The target was 7,8-dihydroneopterin aldolase from Cyanophyceae, an enzyme of folate biosynthesis.

Target sequence: MDILHVKGIRGYGYTGYFDAEQSLGQWFEVDLTFWLDLSVAGKSDDLDDTLDYGQAATITQEIIKTSKFKMVERLADAIATAMLDLDPVDKVKVCLTKCQPPIPEFEGEIQLEIVRSRS

Starting antibody Fv: VH: EVQLVQSGAEVKKPGASVKVSCKASGYTFKLHNISWVRQAPGQRLEWMGYIVIIINDTKYNEKFTGRVTITRDTSASTAYMELSSLRSEDTAVYYCARHGDTDNPHSPWSLAYWGQGTLVTVSS VL: DIQMTQSPSSLSASVGDRVTITCRASQDISKRLNWYQQKPGKAPKLLLYYASSLQSGVPSRFSGSGSGTDYTLTISSLQPEDFATYFCQQDYSNPFTFGGGTKVEIK

Backbone model:
Amino acid sequence: MDILHVKGIRGYGYTGYFDAEQSLGQWFEVDLTFWLDLSVAGKSDDLDDTLDYGQAATITQEIIKTSKFKMVERLADAIATAMLDLDPVDKVKVCLTKCQPPIPEFEGEIQLEIVRSRS
Amino acid sequence: EVQLVQSGAEVKKPGASVKVSCKASGYTFKLHNISWVRQAPGQRLEWMGYIVIIINDTKYNEKFTGRVTITRDTSASTAYMELSSLRSEDTAVYYCARHGDTDNPHSPWSLAYWGQGTLVTVSS
Amino acid sequence: DIQMTQSPSSLSASVGDRVTITCRASQDISKRLNWYQQKPGKAPKLLLYYASSLQSGVPSRFSGSGSGTDYTLTISSLQPEDFATYFCQQDYSNPFTFGGGTKVEIK
Repeated sequence: MDILHVKGIRGYGYTGYFDAEQSLGQWFEVDLTFWLDLSVAGKSDDLDDTLDYGQAATITQEIIKTSKFKMVERLADAIATAMLDLDPVDKVKVCLTKCQPPIPEFEGEIQLEIVRSRS
Repeated sequence: EVQLVQSGAEVKKPGASVKVSCKASGYTFKLHNISWVRQAPGQRLEWMGYIVIIINDTKYNEKFTGRVTITRDTSASTAYMELSSLRSEDTAVYYCARHGDTDNPHSPWSLAYWGQGTLVTVSS
Repeated sequence: DIQMTQSPSSLSASVGDRVTITCRASQDISKRLNWYQQKPGKAPKLLLYYASSLQSGVPSRFSGSGSGTDYTLTISSLQPEDFATYFCQQDYSNPFTFGGGTKVEIK
């Protein structure tokens, strides 16, 4: 099982528990890790036999920008579900970061990491 | 150019359902949200809900929960709104509207482009 | 729900007049306010978003201002084609409520 990373996907999104988060938005960053079989593309040299990682990045950005959830867990799950619909993905890890969480005197970030597989 | 073309006017009896279509063109359909808004004769506009096209996720005005279903068909670049258990007070013009561009944090929740409207008349 | 109150409900004006329409929200909406124009028998058209940002293709005679609960739409020099009903709308929180509208008529 081979691994492909797509890192540093940024989007300005409106997911958050507080009304101000949902109204004003904030920056999110996503790193994706894919478990997939790349042996066919490695032999065929055919774009149709591998993951379109440009599409994966674009879809992820648009989910961040167009979704308005209360929980970052829900946002990460929506991203993972969309990634598993892409061929030839068997398993995905979504690492979602709130870059500037609204916590008084907290200058760090909040990061969620989930793993989902085809059932 | 962005265009939203809605299905034609409908006449329904109380208790029936109606499904209005909204065919989009001039942009990448999955990259923008669509809202549904209605306007009864002489009344203000009333927001019904929106769909996040790319993930097929919906948010509704609580006043319509249980009666309104918003769906989409990405292969046809078409959104749908179905209103069930129709009453005479549901007589209105129903609009679909595409949200503003997502590259500007101030525009994505505005209703930037509108369909021509679909008159739904509910009468016995 | 956030209630949106517009005033006046109607006004009469002459071509060239400066027209001002107000919109009040029942709570602070942090400039999450949009303005639409609707002509009889037509769909609404977005004029302004985020209180003061001009939508592409909208003439610069339209402007908006405000913050907190109080917002205004101004038409600096009324043109014959500006004959319409104008609506405000908040997009701060669900449901995204509209004002009652202001009908602008020619004198």

The site centred on the target's helix bearing Ile59, Glu62, Ile63, Lys65 and Thr66, with Lys68 and Phe69 in the following loop and Arg74 and Ala78 beyond. VH covered this surface and reached target Tyr12 and Tyr14, while VL met target Ser23. Binder residues are labelled VH or VL and numbered sequentially along each chain. All structures and binding changes were computed predictions, not measurements.

## Mutant 1

The predicted effect of VH Asp57→Met with VH Pro108→Leu was far weaker binding. In CDR-H2, VH Asp57 had rested against target Phe69 and formed a salt bridge with target Arg74, which neutral methionine cannot make. VH Pro108, in CDR-H3, had only grazed target Tyr14. The mutant could not be placed reliably, so the lost charge was only a suspected cause.

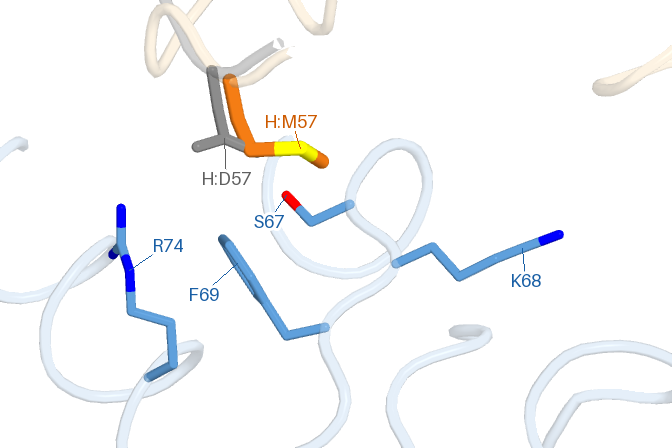
VH Asp57→Met beside target Phe69 and Arg74, with the old side chain gray, the new one orange and target residues blue. Here and below, any dashes link polar atoms that lie close in one sampled model; the discussion ignores those that don't recur across predictions.

## Mutant 2

With VH Ile54→His, Asp57→Asn and Thr102→Ile, predicted affinity fell far below that of the starting design. Polar histidine replaced a CDR-H2 side chain nestled against target Ile59 and Ile63, and asparagine removed the charge facing target Arg74. In CDR-H3, VH Thr102 lost the hydroxyl that had hydrogen-bonded to target Glu62. No dependable structure emerged to distinguish these possible costs.

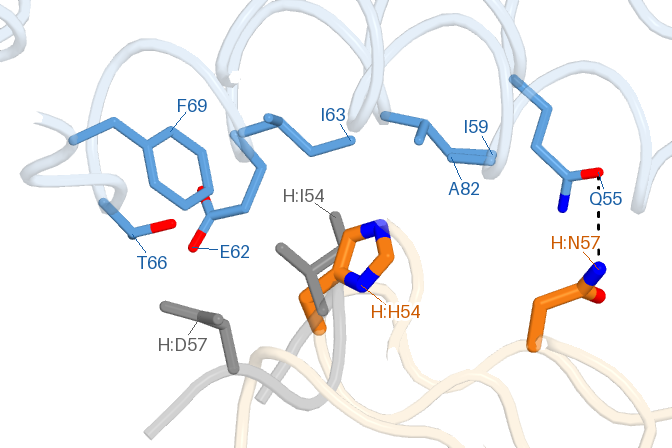
VH Ile54→His and Asp57→Asn near target Ile59, Ile63 and Phe69.

## Mutant 3

Computed for VH Val52→Pro with VL Ser30→Ala: much weaker binding. VH Val52 had leaned on target Thr66, whereas VL Ser30, in CDR-L1, had merely brushed target Leu24. Proline restricts the backbone and may have distorted CDR-H2, but the complex was too uncertain to show this.

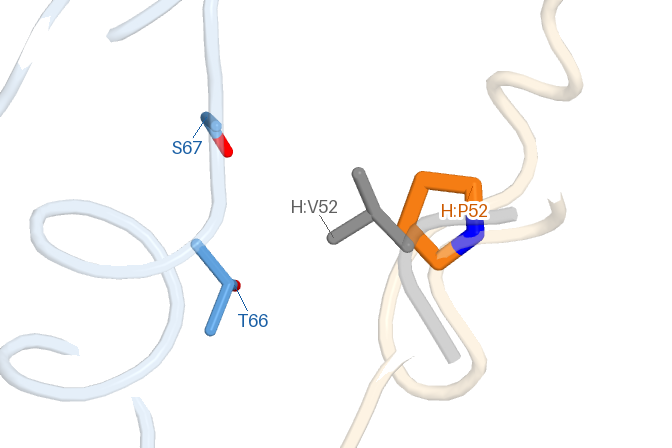
VH Val52→Pro beside target Thr66 and Ser67.

## Mutant 4

The binder was changed by VH Val52→Ile, Asp57→Glu and Thr102→Gln, and severe impairment of predicted binding followed. The original residues had met target Thr66, Arg74 and Glu62, respectively. Each replacement was chemically similar but larger, suggesting that fit mattered in at least one place, although no trustworthy arrangement was found.

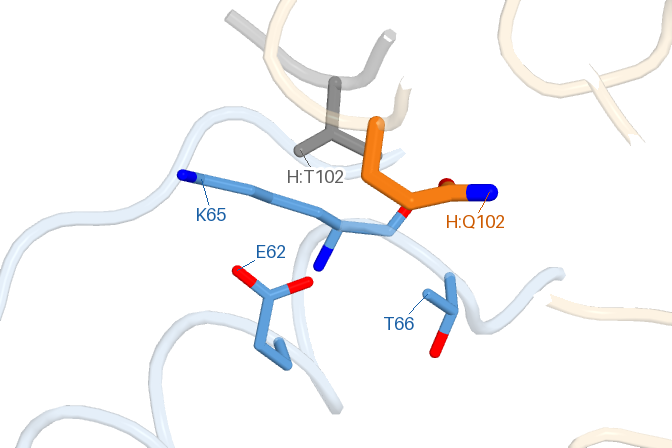
VH Thr102→Gln among target Glu62, Lys65 and Thr66.

## Mutant 5

Should the binder carry VH Leu31→Ile and Pro105→Ala, its affinity was expected to hold about steady. In CDR-H1, isoleucine lay against target Glu62 as leucine had. In CDR-H3, alanine kept both the contact with target Tyr12 and the hydrogen bond to target Tyr14, which came from the binder's backbone and needed no proline ring. The starting design remained the best design so far.

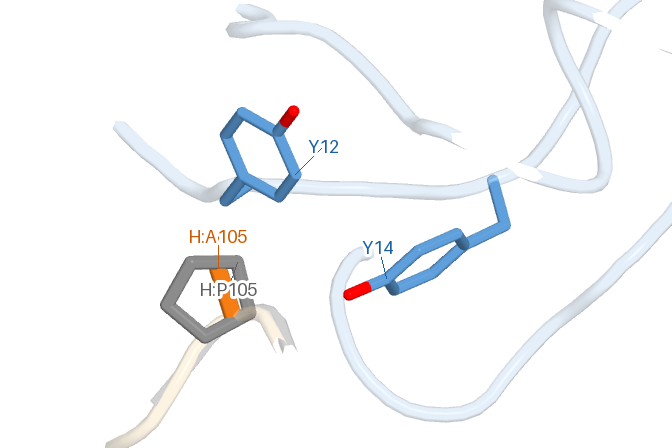
VH Pro105→Ala beside target Tyr12 and Tyr14.

## Mutant 6

The predicted effect of VH His106→Tyr with VL Arg32→Lys was stronger binding. The CDR-H3 histidine had made no lasting contact, but tyrosine settled against target Tyr12 and hydrogen-bonded through its backbone to target Tyr14. In CDR-L1, lysine bonded to target Tyr14, whereas arginine had bonded to the backbone of target Ser23.

Elsewhere, VH Lys59 reached target Lys68, while VH Leu31 and Val52 eased away from target Glu62 and Thr66. Fuller engagement of the target's tyrosines plausibly helped, though neither mutation was tested alone. Both were carried forward.

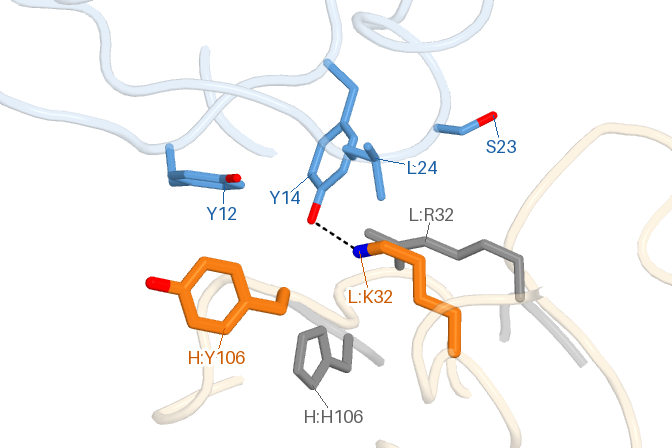
VL Arg32→Lys and VH His106→Tyr near target Tyr12, Tyr14 and Ser23.

## Mutant 7

With VH Leu31→Ile and Ile55→Arg, predicted affinity dropped sharply from the best design so far. VH Leu31 had been touching target Thr58, and VH Ile55, in CDR-H2, had sat among target Ile63, Phe69 and Ala78. No reliable complex resulted. A charge in that hydrophobic patch seemed the likelier problem, since VH Leu31→Ile had been tolerated in mutant 5, albeit in another background.

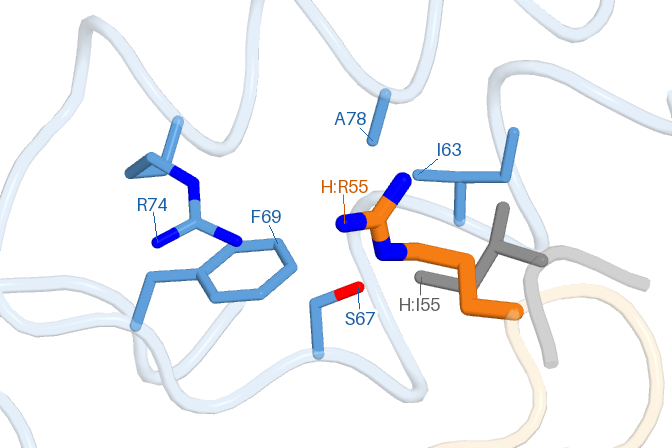
VH Ile55→Arg among target Ile63, Phe69, Arg74 and Ala78.

## Mutant 8

Computed for VH Tyr106→Leu with VL Lys32→Arg: weaker binding. Leucine kept neither of tyrosine's contacts with target Tyr12 and Tyr14, and the restored arginine bonded to the backbone of target Ser23 instead of target Tyr14. The interface largely resumed its starting arrangement, which supported the earlier pair of mutations without separating their contributions.

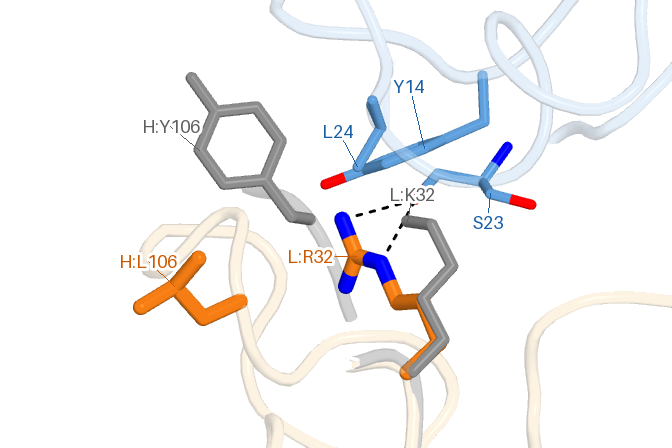
VL Lys32→Arg and VH Tyr106→Leu near target Tyr14 and Ser23, with the old binder laid onto the new pose.

## Mutant 9

The binder was changed by VH Tyr50→Met and Tyr106→Val, and modelled binding was greatly impaired. Valine lost target Tyr12 and only skimmed target Tyr14, perhaps for lack of reach. VH Tyr50, in CDR-H2, had lightly touched target Thr66 and Lys68; methionine kept only the former, and VH Lys59 also left target Lys68. These modest losses did not fully explain so large a drop.

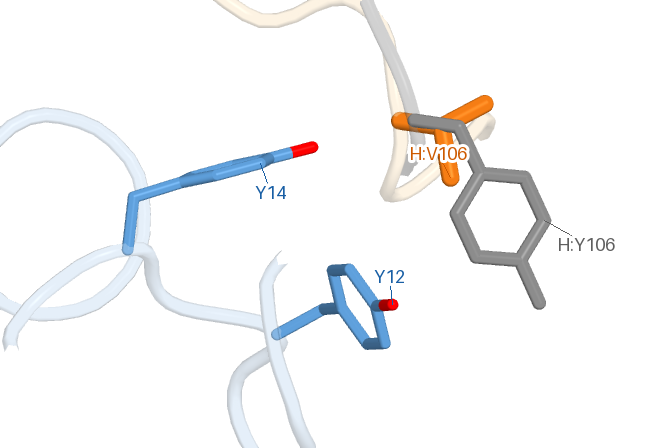
VH Tyr106→Val beside target Tyr12 and Tyr14.

## Mutant 10

Should the binder carry VH Leu31→Phe and Val52→Thr, its affinity was expected to rise. The broader phenylalanine spanned target Thr58 and Glu62, a helical turn apart, where leucine had covered only the first. Threonine, similar to valine in size but bearing a hydroxyl, turned a glancing contact with target Thr66 into close packing and a hydrogen bond to its backbone.

VH Asn33 also bonded to that backbone, VH Trp109 closed onto target Thr66, and VH Asp57 paired with target Arg74, although VH Tyr106 left target Tyr12. A better grip on the helix probably outweighed the losses, and both mutations were kept.

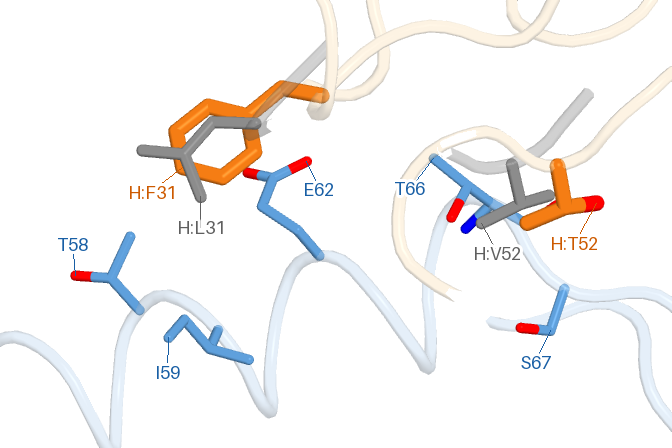
VH Leu31→Phe and Val52→Thr along target Thr58, Glu62 and Thr66.

## Mutant 11

The expected effect of VH Thr52→Tyr with VL Ser93→Glu was much weaker binding. Tyrosine may have been too bulky for threonine's place against target Thr66. In CDR-L3, VL Ser93 had bordered target Asp19 and Ser23, so glutamate could have met a like charge. Without a credible structure, both explanations stayed tentative.

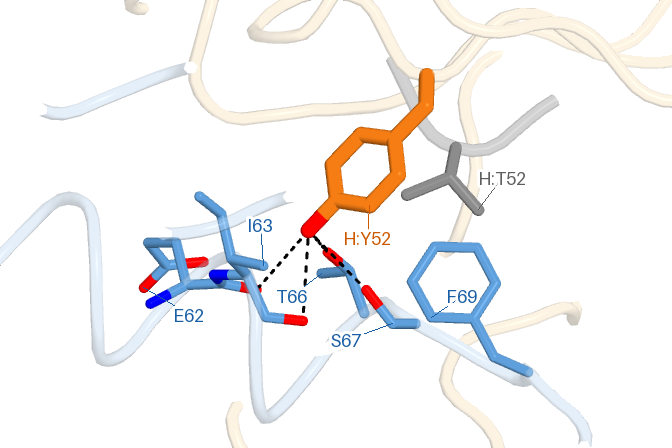
VH Thr52→Tyr near target Ile63, Thr66 and Ser67.

## Mutant 12

With VH Tyr106→Ala, VL Tyr92→His and VL Phe96→Tyr, predicted affinity increased over the best design so far. In CDR-L3, VL Tyr96 hydrogen-bonded to target Lys68, which phenylalanine, lacking a hydroxyl, had scarcely reached. VL His92 bonded to target Ser23 through its side chain, where tyrosine had used its backbone, and gave up contact with target Asp19.

VH Ala106 made no stable contact, but its predecessor had by then only grazed target Tyr14, so removing the ring may have cost little. All three mutations were carried forward.

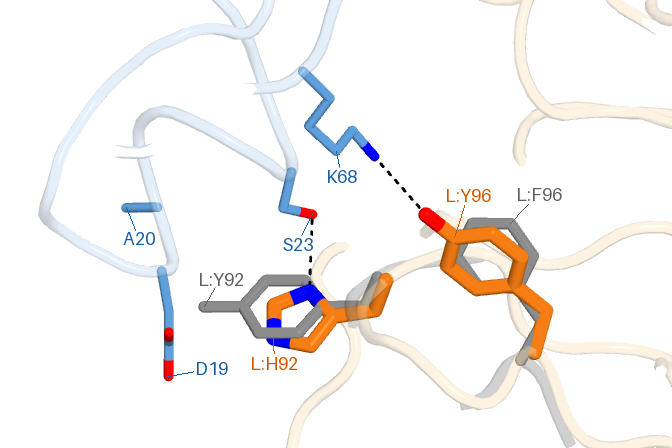
VL Tyr92→His and Phe96→Tyr near target Asp19, Ser23 and Lys68.

## Mutant 13

Computed for VH Phe31→Arg with VH Thr102→Tyr: weaker binding. Arginine gained a salt bridge with target Glu62 but left target Thr58. Tyrosine lay against target Lys65 and Thr66 without threonine's hydrogen bond to target Glu62. The new charge pair apparently did not repay these losses.

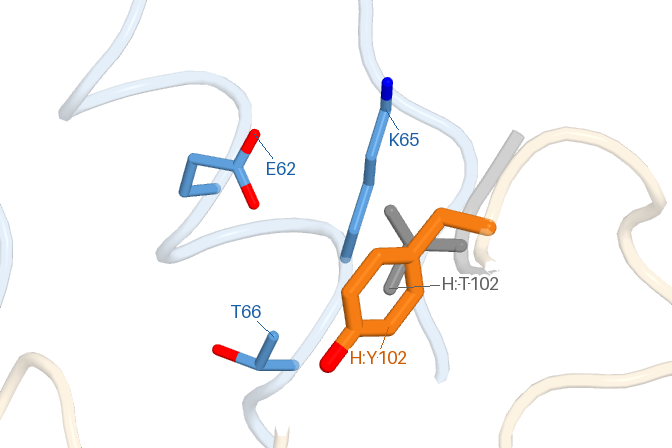
VH Thr102→Tyr among target Glu62, Lys65 and Thr66.

## Mutant 14

The binder was changed by VH Thr52→Ser and VL Ser30→Asn, and predicted binding suffered. Serine retained a hydroxyl yet lost the hydrogen bond and most of the contact with target Thr66, suggesting that threonine's methyl group had helped position it. Asparagine made closer contact with target Leu24 than VL Ser30 had, but its own effect was not isolated.

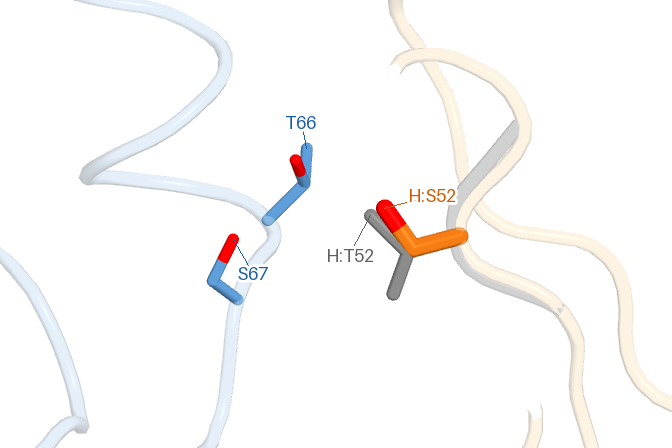
VH Thr52→Ser beside target Thr66 and Ser67.

## Mutant 15

Should the binder carry VH Asp57→Asn and Asp103→Asn, its affinity was expected to fall steeply. Both mutations preserved shape while removing charge. VH Asp57 had paired with target Arg74, whereas VH Asp103, in CDR-H3, had only brushed target Lys65. The salt bridge seemed the greater loss, though the mutant could not be placed with confidence.

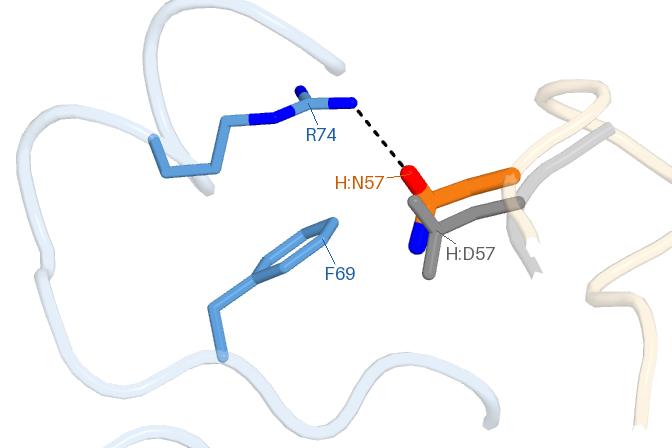
VH Asp57→Asn beside target Phe69 and Arg74.

## The resulting design

Mutant 12 was the best overall, with a confidently modelled interface and far stronger predicted binding than the start. It carried VH Leu31→Phe, Val52→Thr and His106→Ala, with VL Arg32→Lys, Tyr92→His and Phe96→Tyr.

Final sequence: VH: EVQLVQSGAEVKKPGASVKVSCKASGYTFKFHNISWVRQAPGQRLEWMGYITIIINDTKYNEKFTGRVTITRDTSASTAYMELSSLRSEDTAVYYCARHGDTDNPASPWSLAYWGQGTLVTVSS VL: DIQMTQSPSSLSASVGDRVTITCRASQDISKKLNWYQQKPGKAPKLLLYYASSLQSGVPSRFSGSGSGTDYTLTISSLQPEDFATYFCQQDHSNPYTFGGGTKVEIK

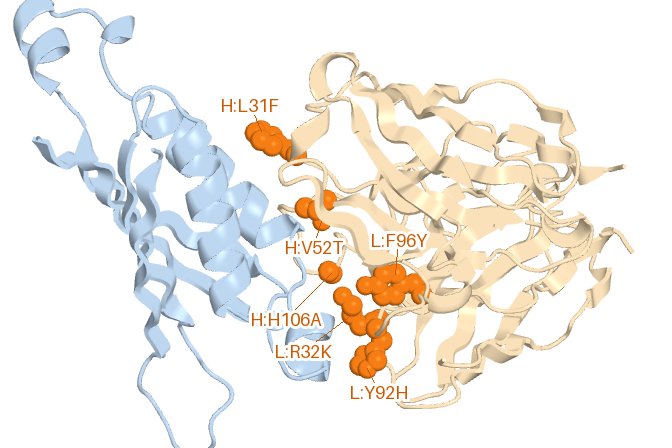
The final complex, with the target pale blue, the binder pale orange and side chains that differ from the start as orange spheres.

The predictions favored hydrophobic VH Ile54 and Ile55 against target Ile59, Ile63, Phe69 and Ala78, flanked by a short acidic side chain, VH Asp57, facing target Arg74. Along the helix, they favored aromatic VH Phe31 over target Thr58 and Glu62, and compact hydrogen-bonding residues: VH Asn33 and Thr52 at target Thr66, and VH Thr102 at target Glu62. VH Pro105, Pro108 and Trp109 supplied nonpolar surface around target Tyr12 and Tyr14, while polar VL Lys32 and His92 held target Ser23 and VL Tyr96 bonded to target Lys68. The value of a ring at VH position 106 appeared to depend on the surrounding interface.

The predictions disfavored every mutant that replaced VH Asp57 or Thr102, put histidine at VH position 54 or arginine at 55, or had anything but valine or threonine at VH position 52. Because mutations always came in groups, each of these preferences remained an inference.